# Design review: a nanobody against Nitrosomonas sulfide:quinone oxidoreductase

The starting design is a nanobody modelled against sulfide:quinone oxidoreductase from Nitrosomonas, possibly a single domain of it. It sits over the end of a target helix, with CDR3 running alongside the strand that follows. All structures and outcomes here come from computational prediction, and none is measured.

Target: MSIVTTKLDEKLFITGQISVDDLAEIATAGYQSIICNRPDHEEGETQPTSLELEKAARILGINFIYLPIEVGPVSTRKIESFNKLLTELPGPILAFCNTGNRARALYELN

Starting design: EVQLVESGGGLVQPGGSLRLSCAASGRTSSDDAMGWYRQAPGKGRELVAGILLSGDLTGYADSVKGRFTISRDNAKNTLYLQMNSLRPEDTAVYYCAFIRRIPRGSYYRIRLYWGQGTLVTVSS

Here is the predicted structure of the unmutated complex.
Amino acid sequence: MSIVTTKLDEKLFITGQISVDDLAEIATAGYQSIICNRPDHEEGETQPTSLELEKAARILGINFIYLPIEVGPVSTRKIESFNKLLTELPGPILAFCNTGNRARALYELN
Amino acid sequence: EVQLVESGGGLVQPGGSLRLSCAASGRTSSDDAMGWYRQAPGKGRELVAGILLSGDLTGYADSVKGRFTISRDNAKNTLYLQMNSLRPEDTAVYYCAFIRRIPRGSYYRIRLYWGQGTLVTVSS
Repeated sequence: MSIVTTKLDEKLFITGQISVDDLAEIATAGYQSIICNRPDHEEGETQPTSLELEKAARILGINFIYLPIEVGPVSTRKIESFNKLLTELPGPILAFCNTGNRARALYELN
Repeated sequence: EVQLVESGGGLVQPGGSLRLSCAASGRTSSDDAMGWYRQAPGKGRELVAGILLSGDLTGYADSVKGRFTISRDNAKNTLYLQMNSLRPEDTAVYYCAFIRRIPRGSYYRIRLYWGQGTLVTVSS
């Protein structure tokens, strides 16, 4: 796998920004679900949109959920939503933002 | 269980055409997906084209749009990739994939099956 992932628990892995071209590798590695924690348009034209990634993920059969987390304090509602996804989504789950740090912070606030 | 048998690879000149076939055996569902992937030397495996077995969605990598066409013969359970206007950068091992999709609540659990691959070489 050329993308660098970090395992946070049995079901959850994190990484930095992914692209459409990474999705075949992600599927081959056995990931069942992707959570996109990076808000669209955070880096302008070089950032793939969540819609572009979702379309590509659907063809591969991978579940794709957009749960954007802005830089700064995270609302209780966003934490609860993330925890619900971790329960309901089939794993392994790959969560990402720009660097993975926001996804890590969401997990660690539990 | 799904078994995949690929054929149609070979050596072809730039600008030429090839048609890849992938015969799938075993039970299928309209929820399932199939696709063609490729791996060039020193690179990761990338999606070339994919199709949902319902027929509702097809998709192509940008690098092959307008040149490649994915299709399926439902009666023969066979996936095709028609490759036209081939370029040297299309040289790769092409893999057929079957994606079994099992509904689990609002989501799908997937199981991915790969063929053995067929080599396509585009060279003068």

Numbering is sequential along each chain, not by an antibody scheme. The binder's CDR2 residue Leu57 rests on target Arg58 and Ile59, and framework Tyr37 lies against target Ala24 and Leu60. In CDR3, Tyr107 covers a patch around target Ile65 and Leu89, while Tyr108 and Ile110 make backbone hydrogen bonds to the target.

## Step 1: Y107D

Aspartate replaces binder Tyr107, which lies across target Asn63, Ile65, Glu88, Leu89 and Pro90. Predicted binding is sharply reduced, and the nanobody has no reliable placement. A short acid probably covers this largely nonpolar patch poorly and may be repelled by Glu88.

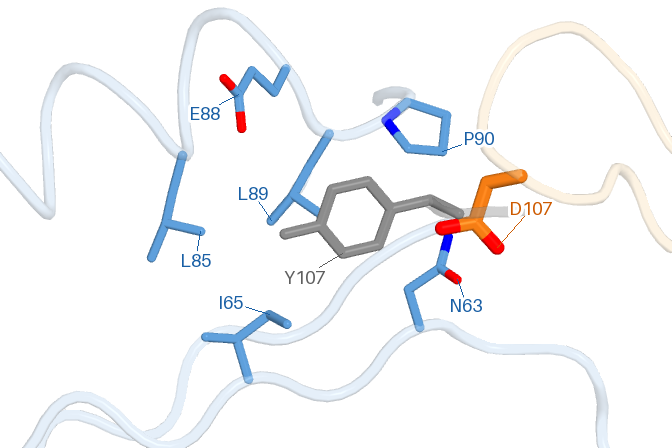
Y107D near target Ile65, Glu88 and Leu89, with the old side chain gray, the new one orange and target residues blue. Dashes in these pictures mark polar contacts in a single prediction; some don't hold up in repeat predictions, and the text doesn't count them.

## Step 2: R101E

This mutation reverses the charge of CDR3 Arg101, which leans on target Gly61. The variant is predicted to bind much more weakly, and its pose is uncertain. Exposed carbonyls at the end of the target helix may suit a positive side chain better than a negative one.

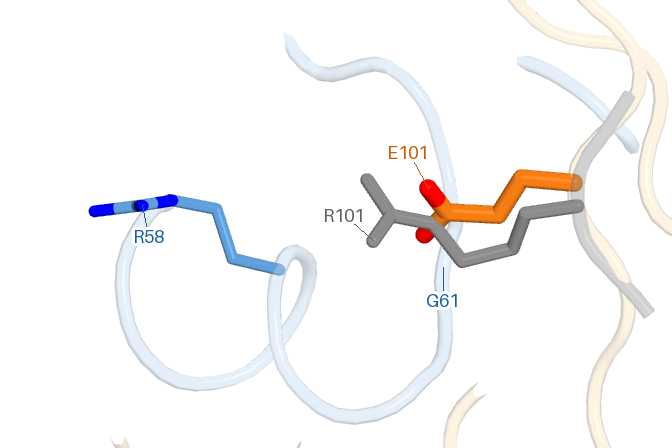
R101E overlaid on the earlier pose, beside target Arg58 and Gly61.

## Step 3: Y107W

Binder Tyr107, on the patch around target Ile65, becomes tryptophan. Predicted binding is essentially unchanged, so tyrosine stays. The new ring keeps the same partners except target Glu88, and binder Arg109 gains contact with target Pro90. Either aromatic ring seems able to cover this surface.

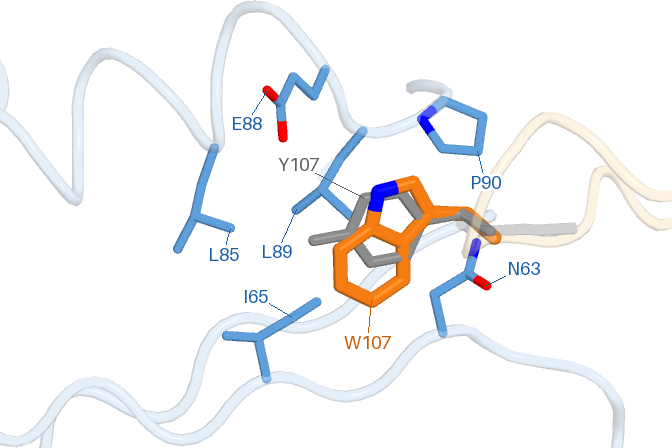
Y107W among target Asn63, Ile65, Leu89 and Pro90.

## Step 4: L52E

CDR2 Leu52, which only grazes target Arg58, becomes glutamate. The variant is predicted to bind about as well as the current lead and is not kept. Glu52 packs against Arg58 and forms a salt bridge with it, while binder Arg101 hydrogen-bonds to the Arg58 backbone. The cost of stripping water from these groups may cancel the gain.

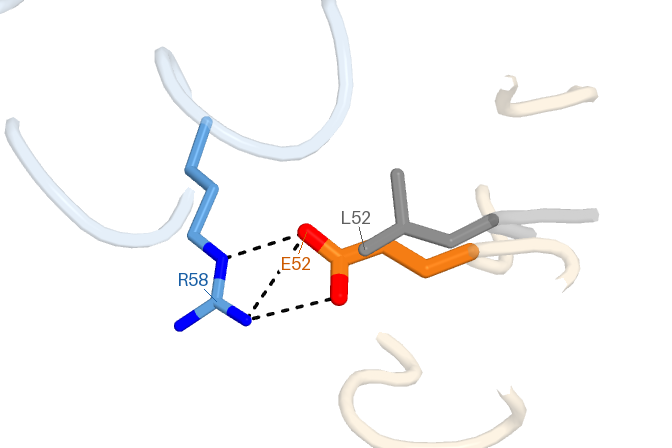
L52E beside target Arg58.

## Step 5: Y108R

Arginine replaces CDR3 Tyr108, whose backbone hydrogen-bonds to target Asn63. Predicted binding is reduced, and no dependable pose emerges. The backbone bond alone does not explain this, though an arginine-rich loop may tolerate further positive charge poorly.

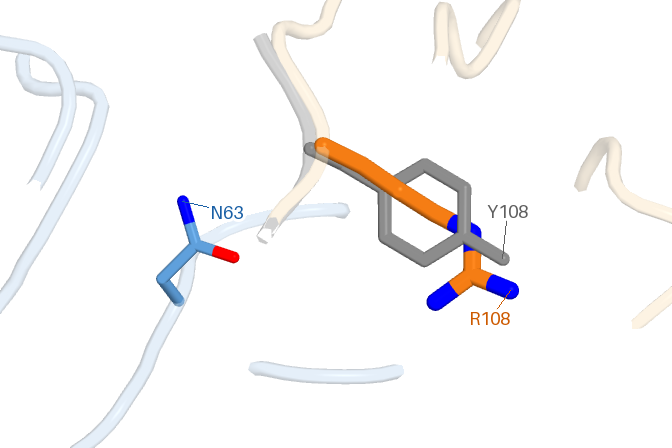
Y108R next to target Asn63.

## Step 6: I110P

CDR3 Ile110, which touches target Gly61 and makes a backbone hydrogen bond to target Gln32, becomes proline. Predicted binding holds level, and isoleucine remains. Proline, which has no backbone NH, loses the bond but packs against both residues, perhaps making up the difference.

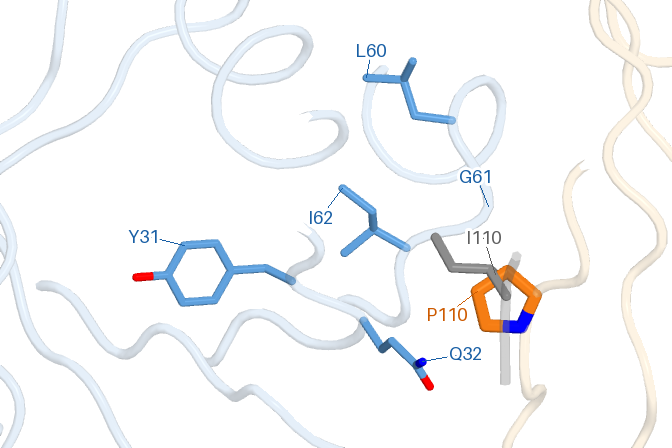
I110P near target Gln32 and Gly61.

## Step 7: L52V

Valine shortens binder Leu52, at the edge of contact with target Arg58. There is no real change in predicted binding, so the current lead stands. Valine also just brushes Arg58. Taken with L52E, this suggests a tolerant position.

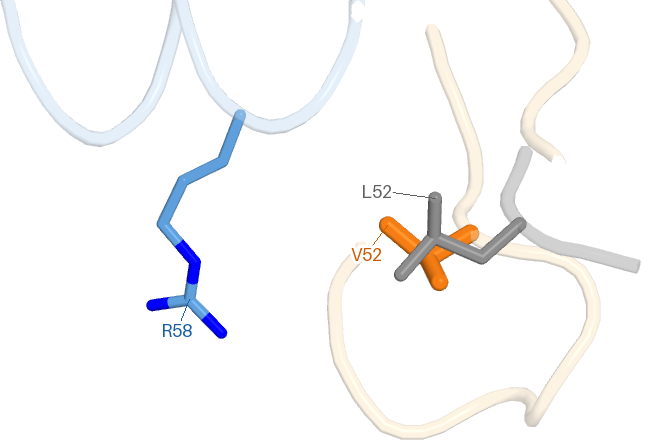
L52V beside target Arg58.

## Step 8: Y107M

Methionine takes the place of binder Tyr107 over target Ile65, Leu89 and their neighbours. The design is predicted to bind more weakly, and its placement becomes unreliable. Since tryptophan is tolerated, the patch appears to need a broad, rigid ring more than nonpolar character alone.

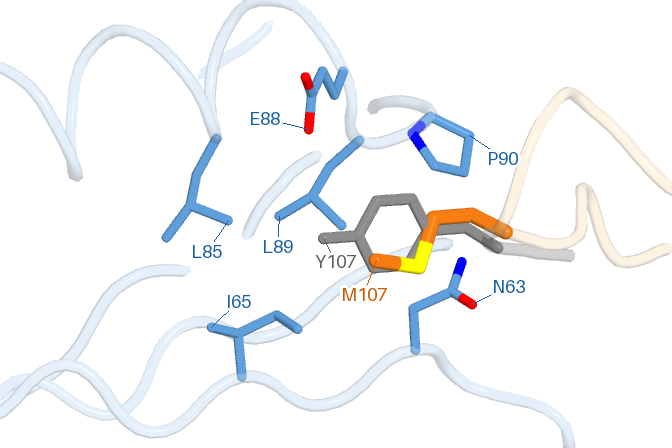
Y107M among target Ile65, Leu85, Leu89 and Pro90.

## Step 9: L57K

Binder Leu57, resting on target Arg58 and Ile59, becomes lysine. Predicted binding falls, leaving no trustworthy pose. A positive charge is probably unwelcome on a helix face that combines basic and nonpolar side chains.

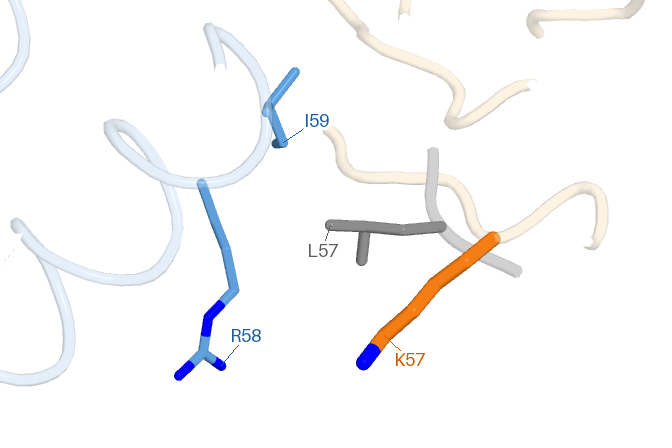
L57K next to target Arg58 and Ile59.

## Step 10: R104S

Serine replaces CDR3 Arg104, which has no consistent contact with the target. Predicted binding is improved, and this variant becomes the current lead. Serine makes no lasting contact either, so direct interactions do not explain the gain. Removing a charge may let the loop settle differently, and several binder residues do have altered contacts in this lead.

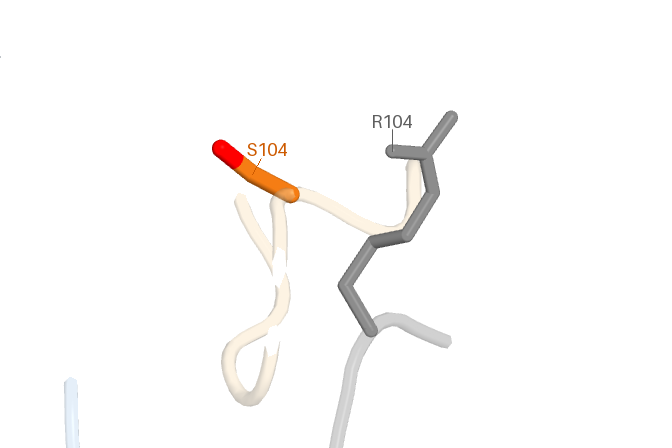
R104S with the old binder overlaid on the new pose and no target residue close enough to draw.

## Step 11: G50R

CDR2 Gly50, in marginal contact with target Ile59, becomes arginine. Predicted binding drops steeply, and the complex cannot be placed with confidence. There is probably too little room for a long, charged side chain against the helix.

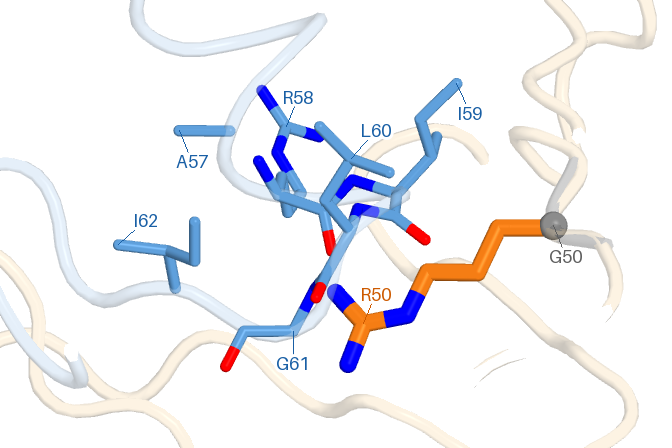
G50R overlaid on the earlier pose, near target Arg58, Ile59 and Leu60.

## Step 12: Y107D

Aspartate is now tried in the lead carrying Ser104, where binder Tyr107 contacts target Ile65 and Leu85. The variant is predicted to bind far more weakly, again without a settled pose. The ring's partners have shifted, but they are nonpolar and presumably still a poor match for an acid.

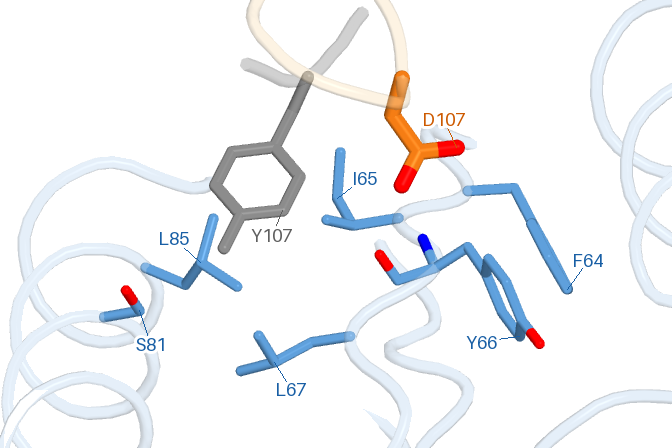
Y107D overlaid on the earlier pose, near target Ile65, Leu67 and Leu85.

## Step 13: D31W

Tryptophan replaces CDR1 Asp31, whose backbone hydrogen-bonds to target Arg58. The mutation reduces predicted binding. Trp31 finds no stable partner, so the design loses that bond and probably a helpful charge attraction to Arg58.

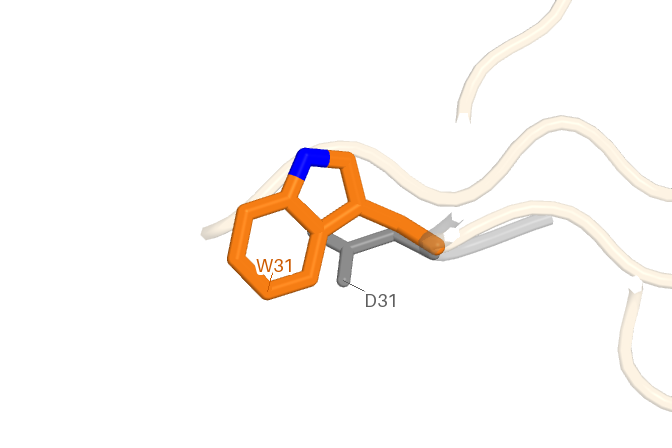
D31W with the old binder overlaid on the new pose and no target residue in drawing range.

## Step 14: G50V

Binder Gly50, just within reach of target Ile59, becomes valine. Predicted binding is greatly reduced, even though valine packs against Ile59 and binder Arg101 and Arg109 pick up target Gly61 and Gln32, respectively. These contacts do not account for the loss. A branched side chain may disturb how the helix seats.

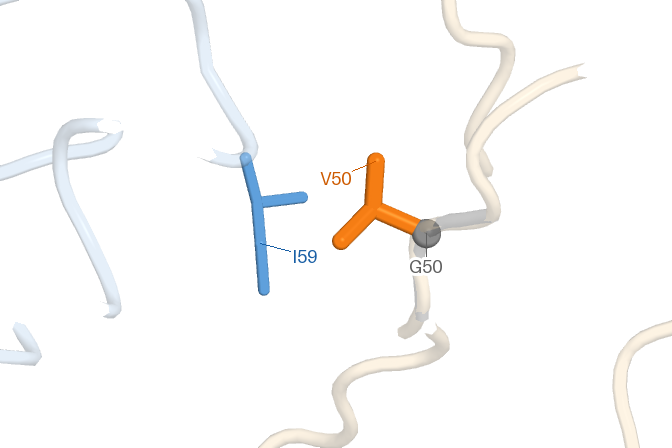
G50V beside target Ile59, with the old binder overlaid on the new pose.

## Step 15: G50N

Asparagine puts a polar side chain at binder Gly50, which skims target Ile59. This design is predicted to bind more weakly than the current lead. Asn50 contacts Ile59, and binder Arg101 gains target Gly61. With charged, nonpolar and polar replacements all losing ground, added bulk is the likely problem.

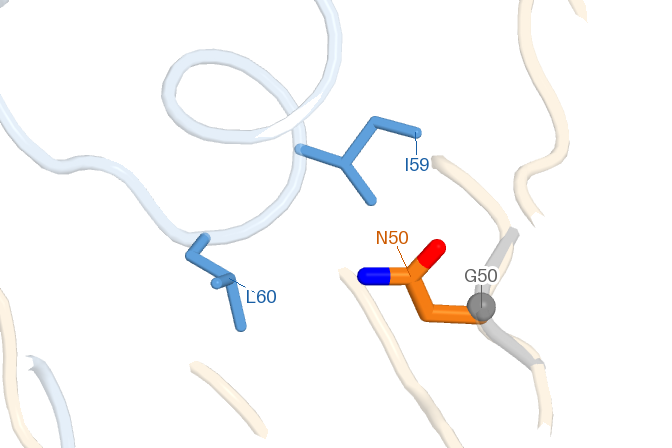
G50N near target Ile59 and Leu60, with the old binder overlaid on the new pose.

## Step 16: L57R

Binder Leu57, now lying on target Lys55, Ala56 and Ile59, becomes arginine. A large loss in predicted binding follows. Arginine retains only a glancing contact with Lys55. As with lysine, charge repulsion and lost nonpolar packing are plausible causes.

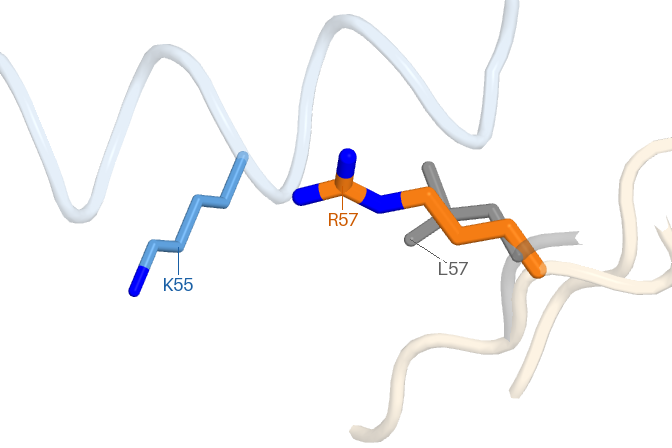
L57R near target Lys55, with the old binder overlaid on the new pose.

## Step 17: L57Y

Tyrosine replaces binder Leu57 over target Lys55, Ala56 and Ile59. The variant is predicted to bind more tightly and takes over as the current lead. Tyrosine keeps those partners, while binder Ile99 and Arg101 gain packing against target Arg58. A broad, uncharged ring probably covers the helix face more fully.

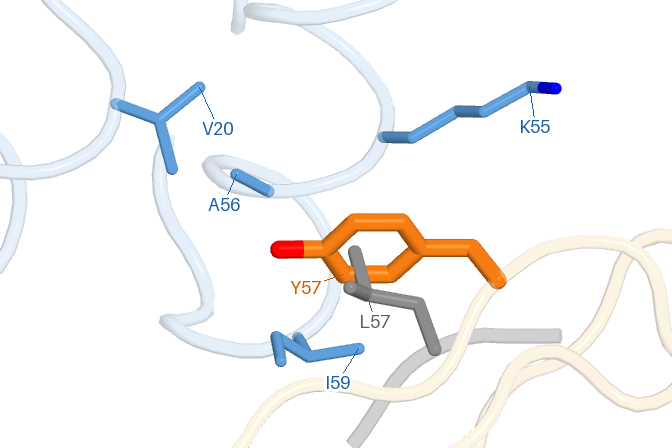
L57Y among target Val20, Lys55, Ala56 and Ile59.

## Step 18: Y108L

Binder Tyr108, now only lightly touching target Asn63, becomes leucine. Predicted binding improves, and the mutation is carried forward. Leucine's own contact is equally faint, but binder Tyr107 gains target Asn63 and binder Arg109 gains target Pro90. The benefit seems indirect: a smaller, uncharged residue may help its neighbours settle.

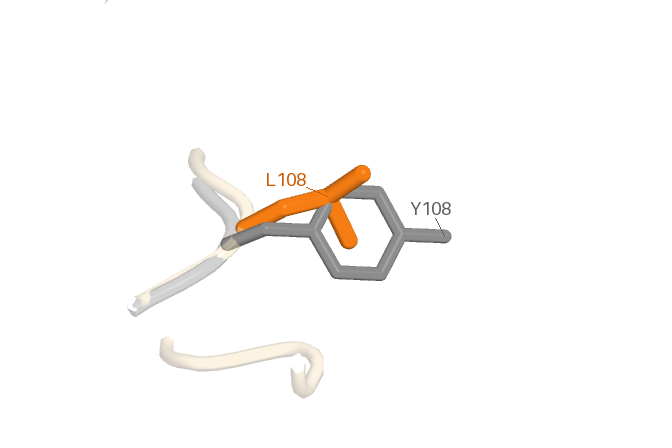
Y108L, with no target residue near enough to draw.

## Step 19: Y107N

Asparagine replaces binder Tyr107, which here spans target Asn63, Ile65, Glu88 and Leu89. Predicted binding is much weaker, and the current lead stays. The pose shifts and Asn107 lands on target Gln32. Binder Leu47 loses target Ile59, and binder Arg109 loses target Pro90. The aromatic ring appears to help position the whole nanobody.

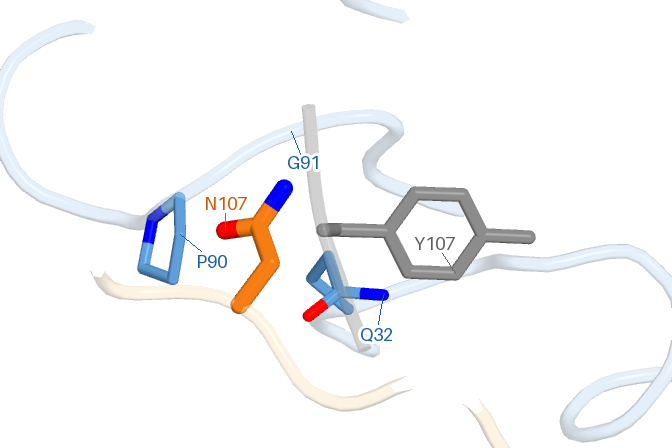
Y107N near target Gln32, Pro90 and Gly91, with the old binder overlaid on the new pose.

## The final design: L57Y, R104S and Y108L

The best design carries L57Y, R104S and Y108L. It is predicted to bind far more tightly than the start, with a confidently modelled interface.

Final design: EVQLVESGGGLVQPGGSLRLSCAASGRTSSDDAMGWYRQAPGKGRELVAGILLSGDYTGYADSVKGRFTISRDNAKNTLYLQMNSLRPEDTAVYYCAFIRRIPSGSYLRIRLYWGQGTLVTVSS

Along the target helix, binder Asp31, Asp56 and Arg101 form salt bridges with target Arg58, Lys55 and Glu54, respectively, although Arg101 also sits near the like charge of Arg58. Binder Leu47, Tyr57 and Ile99 gather around target Ile59, and binder Tyr37 hydrogen-bonds to the backbone of target Ile59 and Leu60.

Farther along CDR3, Tyr107 covers the patch at target Ile65, flanked by binder Ser106 and Arg109, which both hydrogen-bond to target Glu88. Binder Ile110 makes a backbone hydrogen bond to target Asn63.

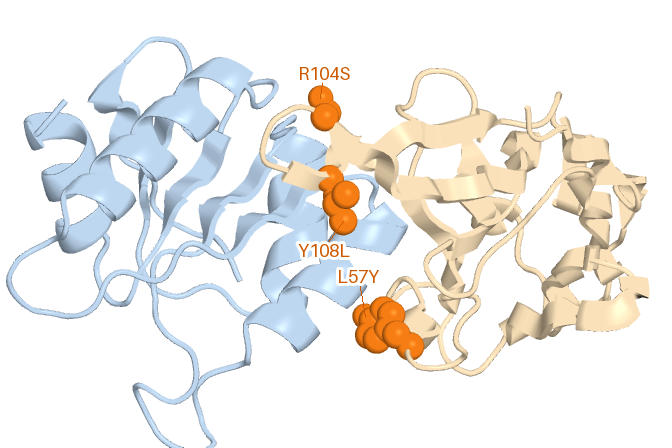
The final complex, with the target pale blue, the binder pale orange and the side chains of L57Y, R104S and Y108L as orange spheres.

## What this target wants from a binder

The predictions favor aromatic cover of two target surfaces. The patch around Ile65 and Leu89 takes tyrosine or tryptophan at binder position 107, whereas methionine reduces predicted binding and aspartate or asparagine reduces it greatly. The helix face around Ile59 prefers tyrosine to leucine at binder position 57 and disfavors lysine and arginine. Nearby, binder position 50 is best left as glycine.

Around these surfaces, the predictions favor keeping binder Asp31 and Arg101, which pair with charges on the target helix, and avoiding tryptophan at 31 or glutamate at 101. Binder positions 52 and 110 tolerate the mutations tried, without benefit. CDR3 residues that make little or no contact also matter, probably by shaping the loop: the predictions favor serine at 104 and leucine at 108, and disfavor arginine at both.